Client: My target is an NAD(P)-binding domain-containing protein from flowering plants (Mesangiospermae), possibly just one domain: MSGKVVCVTGASGYIASWLVKLLLQKGYAVKGSVRDPEEPKKTEHLRQLEGANERLHLLKGNLLEGFI

My starting binder is this nanobody: QVQLQESGGGLVQAGGSLRLSCAASERIDSDDIMGWFRQGPGKEREFAAAIIWGDGSTYYADSVKGRFTISRDNDKNTVYLQMNSLKPDDTAVYYCAAILLPPTSSGSELTPNIYWGQGTQVTVSS

Folding the sequences together gives this model.
């Protein structure tokens, strides 16, 4: 489990944020794409998740390049 | 592609029970997740319950804890949702979801594949 990274697009979305929470609980590192990683209203619920300080990385999404 | 077939929805009086089933068309591996989401009238689709296929760990939304129980039958590739003490607020279309993580080597990045069923209506009358 350690060293594995799971990529989640639209991480601030309702369904995707639940998936982020579960993956962090399982011990994965998570790269989540969001529209604006610095907009607290859209990201604070993610950054407060258990394990997020260490293993969650929010990245600005680019629809043309895709986040996979 | 994984196809998911839900069944078990229907009309029930408040306080009643229903059991939903969802069969997957392909084998679910130990790291994969199956679960249930629901969408009530005028609401966004929300998480209800999930199970980790291999170890059987379960997760529930606060709104259903203590009333709903998710379980699986590995041999039948089937997940179940036992819904007890139903309330009118539980009225929704319930969607089965399968979240498949591809196998990895050390250091690889994984992108989950998410598959949805067609939904089954649950209506709880007062």
């Amino acid at each position: 489990m350690s060293g594995k990274v799971v990529c989640v697009t639209g991480a601030s979305g309702y369904i995707a944020s639940w998936l982020v929470k579960l993956l962090l609980q399982k011990g994965y590192a998570v790269k989540g794409s969001v529209r604006d990683p610095e907009e607290p209203k859209k990201t604070e619920h993610l950054r407060q998740l258990e394990g997020a300080n260490e293993r969650l990385h929010l990245l600005k999404g680019n629809l043309l390049e895709g986040f996979i | 592609q994984v196809q998911l077939q839900e069944s078990g929805g229907g009309l029930v009086q408040a306080g009643g029970s229903l059991r939903l089933s969802c069969a997957a068309s392909e084998r679910i591996d130990s790291d994969d997740i199956m679960g249930w989401f629901r969408q009530g009238p005028g609401k966004e689709r929300e998480f209800a319950a999930a199970i980790i296929w291999g170890d059987g760990s379960t997760y529930y939304a606060d709104s259903v804890k203590g009333r709903f129980t998710i379980s699986r039958d590995n041999d039948k590739n089937t997940v179940y949702l036992q819904m007890n003490s139903l309330k009118p607020d539980d009225t929704a279309v319930y969607y089965c979801a399968a979240i498949l993580l591809p196998p990895t080597s050390s250091g690889s990045e994984l992108t989950p594949n998410i598959y949805w069923g067609q939904g089954t209506q649950v209506t709880v009358s007062s």

Where do they meet?

Consultant: Every structure and binding verdict here comes from computation, not experiment. Numbering runs sequentially along each chain, without an antibody scheme.

The target's helical residues Ile15, Trp18, Leu19 and Leu22 form a hydrophobic patch. The binder covers it with framework residues Phe37, Phe47 and Trp116 and side chains from all three CDR loops. Nearby, Leu110 in CDR3 pairs its backbone with a target strand at Val5 and Cys7.

Client: Taking that as the template, what does L101M in CDR3 do?

Consultant: It ranks about the same, so the template stays. The flexible methionine lies against target Val6 instead of Tyr28, while binder Glu109 loses its packing with target Val5, and binder Pro112 with target Leu19.

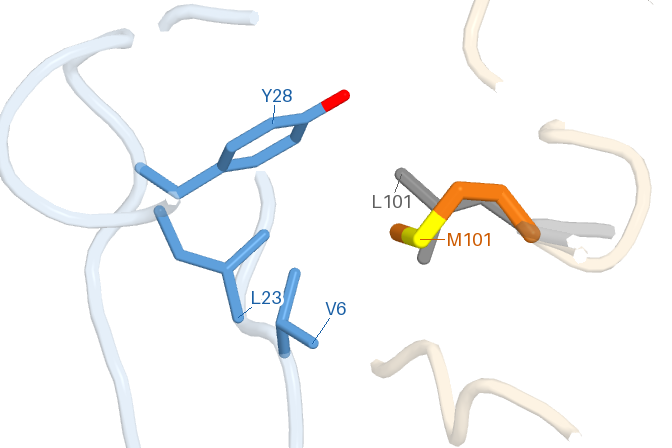
L101M, with the old side chain gray, the new one orange, and target Val6, Leu23 and Tyr28 blue. These views use one predicted model apiece and draw its polar contacts as dashes; the text follows the consensus of the predictions, so the two can differ.

Client: And T111I, further along that loop?

Consultant: This mutation is predicted to strengthen binding and joins the template. Threonine rests against target Ile68, whereas isoleucine only grazes target Cys7, so the contacts don't explain the gain.

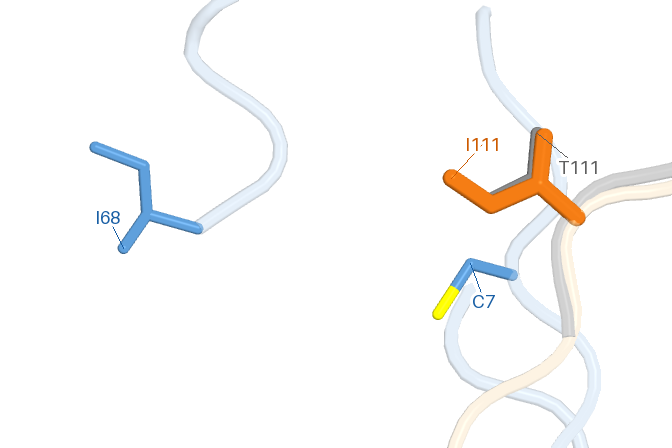
T111I with target Cys7 and Ile68.

Client: What about I52V in CDR2?

Consultant: The ranking holds level, and Ile52 stays. Isoleucine reaches target Leu22 and Lys26, while the shorter valine keeps only Lys26. This position's contact with Leu22 seems dispensable.

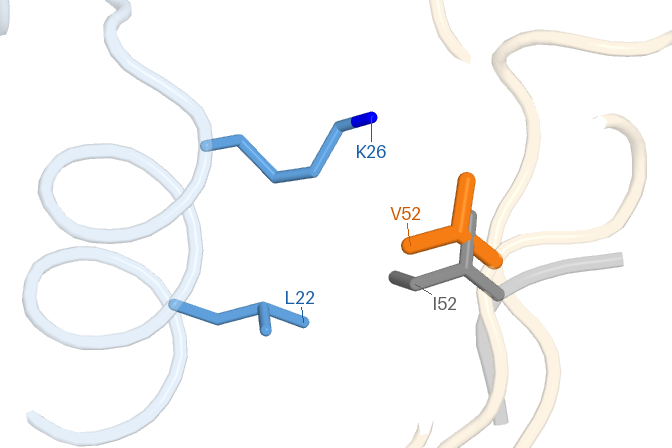
I52V with target Leu22 and Lys26.

Client: How does S108T in CDR3 fare?

Consultant: It is computed to be neutral and is not kept. Either residue hydrogen-bonds to target Val5 backbone to backbone, an interaction that needs no extra methyl group.

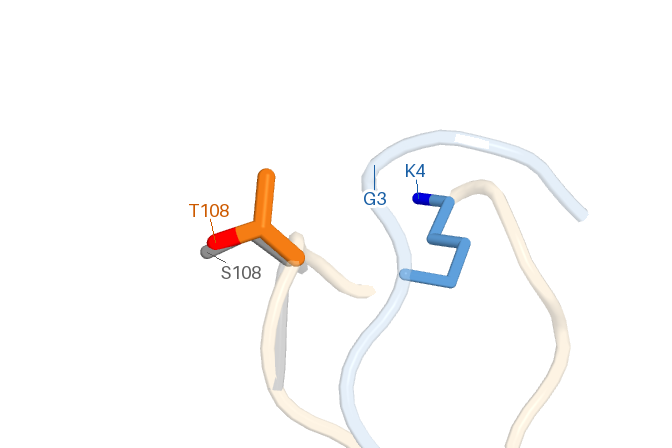
S108T beside target Gly3 and Lys4.

Client: And I114L, near the end of CDR3?

Consultant: Predicted binding is essentially unchanged, so Ile114 remains. A faint contact with target Leu19 gives way to a faint one with target Ile15, and neither isomer packs closely here.

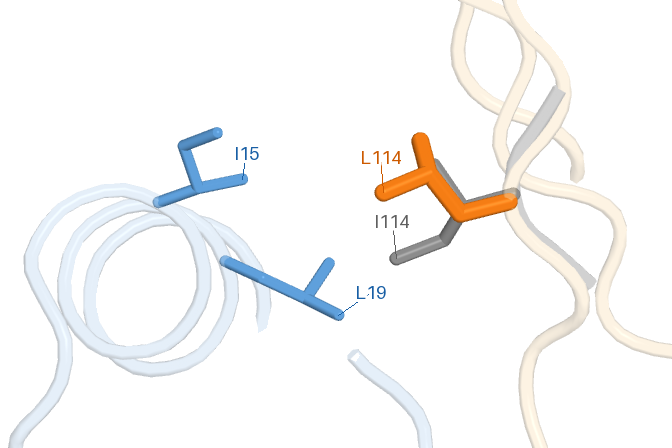
I114L with target Ile15 and Leu19.

Client: What if Ser108 loses its side chain, in S108G?

Consultant: That mutant ranks alongside the template and is set aside. Glycine has no lasting target contact, so the backbone bond to Val5 goes, and binder Leu101 comes off target Tyr28. Neither contact appears essential.

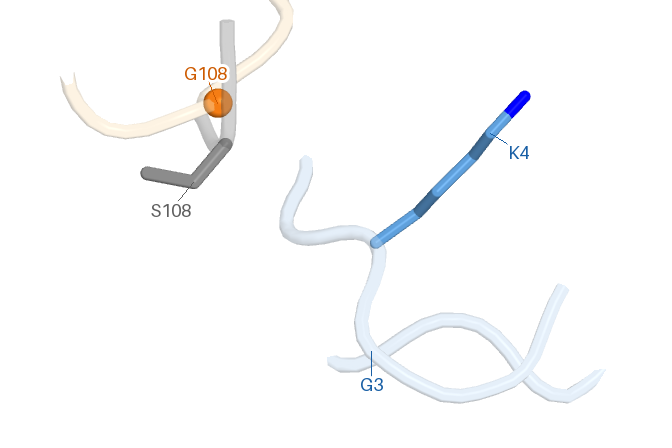
S108G beside target Gly3 and Lys4.

Client: What happens with P112A in CDR3?

Consultant: It ranks far better and becomes the template. Proline sits against target Val6 and Leu19, whereas alanine makes a backbone hydrogen bond with target Cys7. Proline has no amide hydrogen to donate, so replacing it probably lets the strand pairing extend.

Other shifts may contribute. Binder Ile111 settles against target Cys7, binder Ile114 meets target Leu19, and binder Ser105 bonds to the backbone of target Ile68. Meanwhile, binder Tyr59 and Leu101 lose their packing with target Gln25 and Tyr28, respectively.

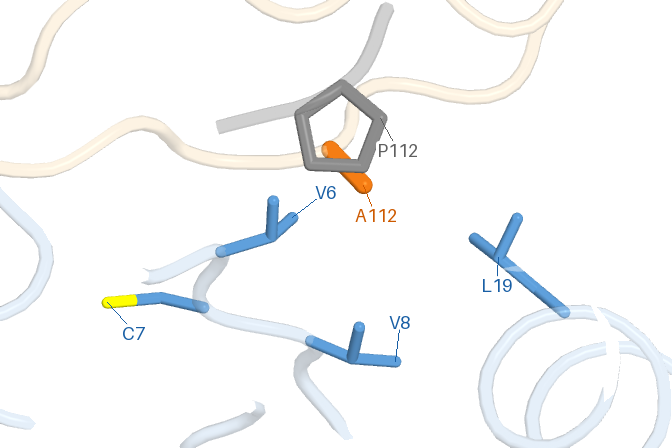
P112A with target Val6, Cys7, Val8 and Leu19.

Client: On that template, what does D31N in CDR1 do?

Consultant: It makes no clear difference to the ranking, and Asp31 stays. Aspartate forms a salt bridge with target Lys4, while neutral asparagine merely brushes target Tyr28. The bridge apparently adds little.

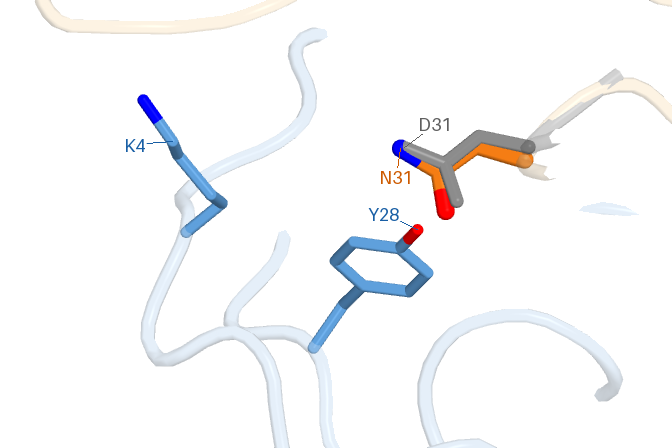
D31N with target Lys4 and Tyr28.

Client: And S57I in CDR2?

Consultant: The computed effect is neutral, leaving the template alone. Serine only skims target Lys26, and isoleucine finds no stable partner for its hydrophobic bulk. Binder Ser105 also loses its bond to target Ile68.

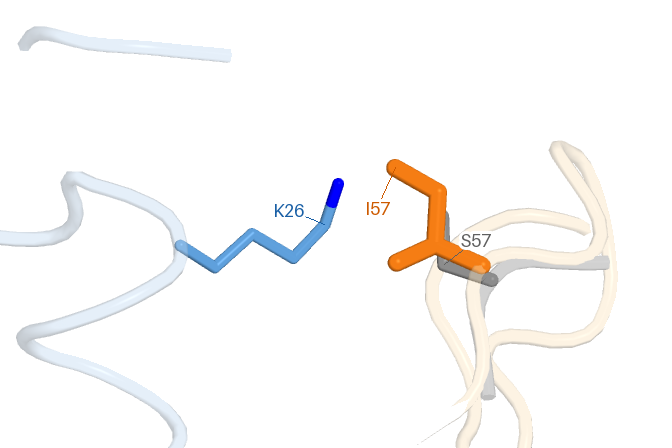
S57I near target Lys26.

Client: How about S106Q in CDR3?

Consultant: It ranks much the same and is not adopted. A glancing contact moves from target Ile68 to Phe67, with no new hydrogen bond from the longer polar side chain.

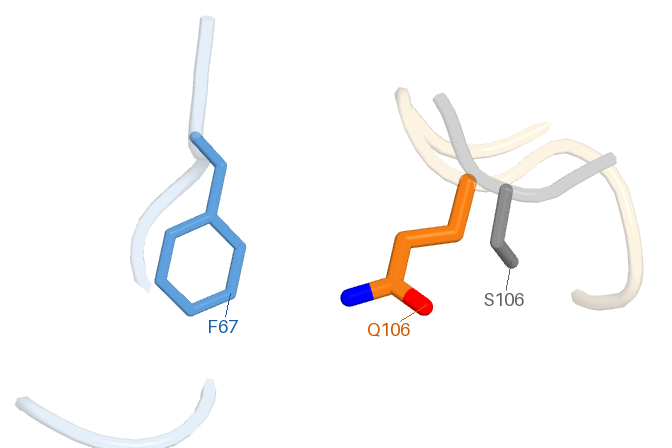
S106Q near target Phe67.

Client: What does L110I do at the strand pairing?

Consultant: It is predicted to weaken binding, so Leu110 stays. Isoleucine preserves the backbone bonds to target Val5 and Cys7 and the packing against Val6, and adds Lys4. Binder Arg45 gains target Ile15, while binder Ser105 loses its bond to target Ile68. These contacts give no clear cause, but branching next to the backbone may fit poorly.

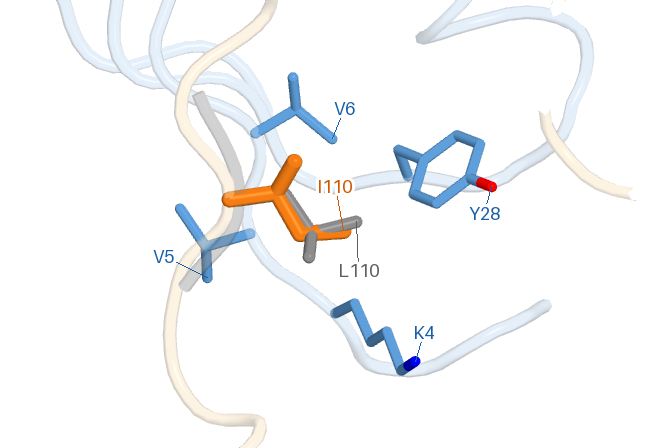
L110I with target Lys4, Val5, Val6 and Tyr28.

Client: And an aromatic ring in CDR1, with D31F?

Consultant: The ranking hardly moves, and the template stands. Packing against target Met1 replaces the salt bridge to target Lys4, and binder Ile114 leaves target Leu19. Position 31 seems to tolerate quite different chemistries.

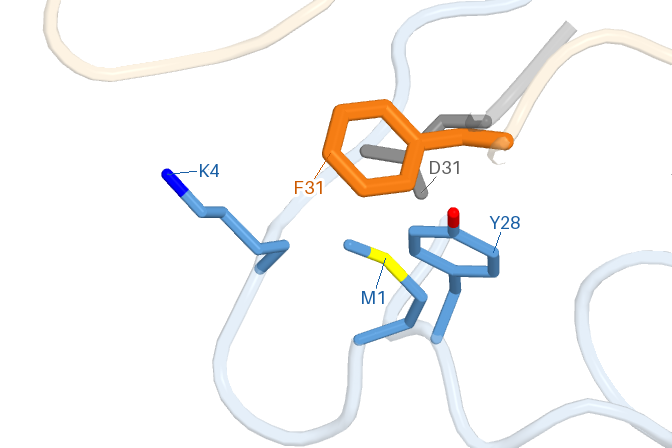
D31F with target Met1, Lys4 and Tyr28.

Client: What about S106L?

Consultant: This mutation is computed to be neutral and is left out. Leucine nestles against target Phe67, where serine only grazed Ile68. Hydrophobic contact at this end of the target chain seems to earn little.

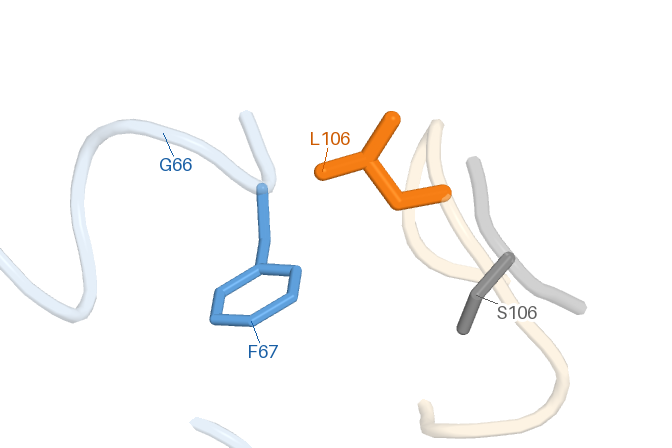
S106L beside target Gly66 and Phe67.

Client: How does I33E in CDR1 come out?

Consultant: It ranks far worse and is dropped. Isoleucine lies against Leu22 in the target's hydrophobic patch. The mutant cannot be placed reliably on the target, so its contacts are unknown, though the cost of burying a charge is a plausible cause.

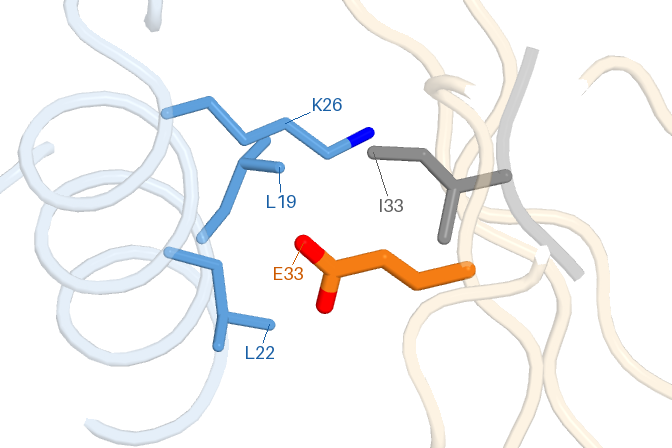
I33E with target Leu19, Leu22 and Lys26.

Client: And L110V?

Consultant: Valine is computed to be strongly unfavorable, so leucine remains. It keeps the backbone bonds and touches target Lys4 and Val6. Binder Ile111 loses target Cys7, and binder Ser105 its bond to target Ile68. New contacts from binder Ile52, Leu101 and Pro102 to target Leu22, Tyr28 and Lys4, respectively, don't compensate. Valine may combine isoleucine's awkward branching with too short a reach.

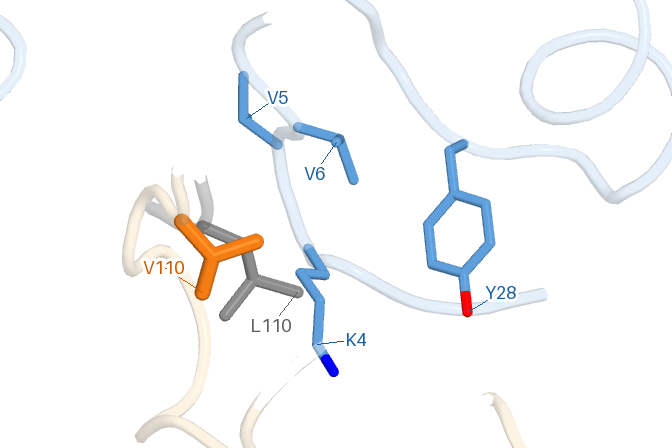
L110V with target Lys4, Val5, Val6 and Tyr28.

Client: What does L101M do on the current template?

Consultant: Again it ranks level, and Leu101 stays. Leucine now only brushes target Val6 and Tyr28, while methionine fits against Val6 and Leu23. Binder Asp31 gains a hydrogen bond to target Tyr28, and binder Ser105 switches its bond from target Ile68 to Phe67, with no net benefit.

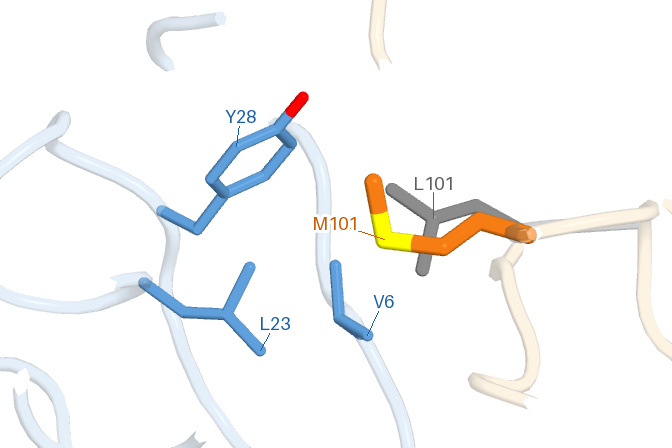
L101M with target Val6, Leu23 and Tyr28.

Client: What about N113K in CDR3?

Consultant: Lysine is predicted to strengthen binding and enters the template. Neither residue holds a contact with the target, and binder Ser105 loses its bond to target Ile68, so the contacts leave this unexplained. An effect on charge or loop shape is possible.

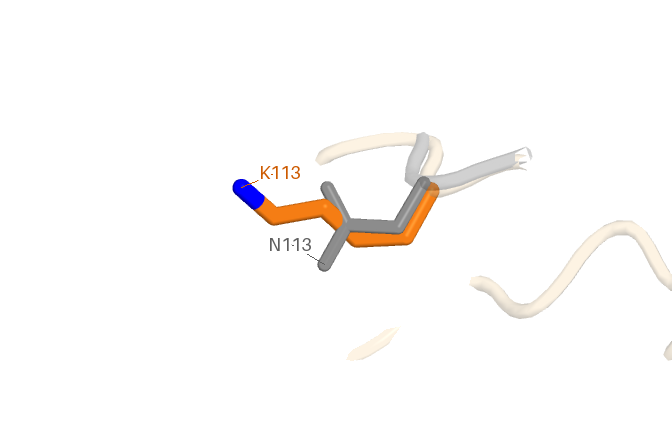
N113K, with no target residue near enough to draw.

Client: How does I33H fare?

Consultant: It ranks worse, so Ile33 is retained. Histidine still meets target Leu22, binder Asp31 gains a salt bridge to target Lys4, and binder Ala112 reaches target Leu19. As with glutamate, a more polar side chain probably suits this hydrophobic spot less well.

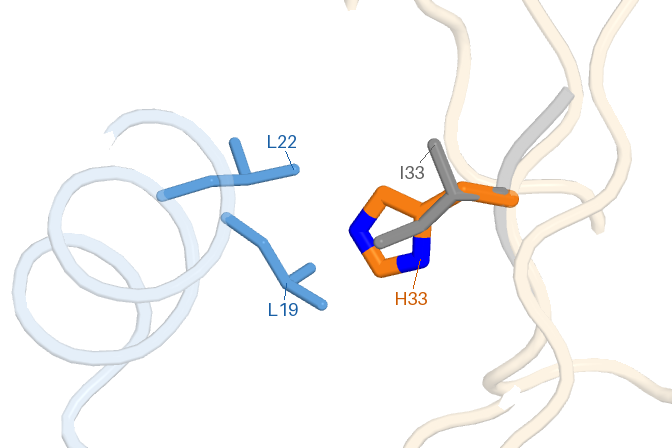
I33H with target Leu19 and Leu22.

Client: And L110A?

Consultant: The mutation is computed to be unfavorable and is not kept. The backbone bonds to target Val5 and Cys7 survive, but leucine's packing against target Lys4 and Val6 disappears. Together with isoleucine and valine, this suggests that both size and shape matter here.

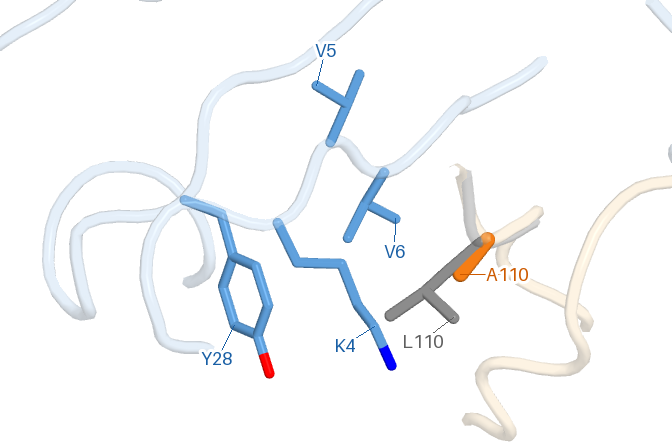
L110A with target Lys4, Val5, Val6 and Tyr28.

Client: Which design ranks best overall?

Consultant: The one carrying T111I, P112A and N113K, which ranks far better than the start and has a confidently predicted interface: QVQLQESGGGLVQAGGSLRLSCAASERIDSDDIMGWFRQGPGKEREFAAAIIWGDGSTYYADSVKGRFTISRDNDKNTVYLQMNSLKPDDTAVYYCAAILLPPTSSGSELIAKIYWGQGTQVTVSS

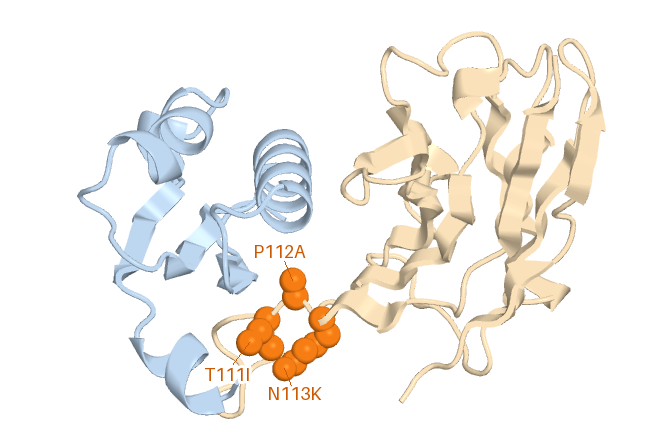
The final complex, with the target pale blue, the binder pale orange, and the T111I, P112A and N113K side chains as orange spheres.

Client: So what does this target want from a binder?

Consultant: The predictions favor hydrophobic cover for its helical patch. Binder Phe37 and Trp116 cover target Ile15, while binder Phe37, Phe47, Ala50 and Ile99 surround target Trp18. Binder Ile99 and Ile114 meet target Leu19, and binder Ile33 and Tyr59 meet target Leu22. Salt bridges join binder Asp55 to target Lys26 and binder Glu109 to target Lys31. Most of these positions are never mutated here, so their importance is inferred from contacts alone.

Along the target's strand, the predictions favor a CDR3 backbone free to pair with Val5 and Cys7, with leucine at 110, isoleucine at 111 and alanine at 112. They also favor lysine at 113, for unclear reasons.

They argue against proline at binder position 112, polar or charged residues at 33, and small or beta-branched ones at 110. The substitutions at 31, 52, 57, 101, 106, 108 and 114 change little, even when they add a contact.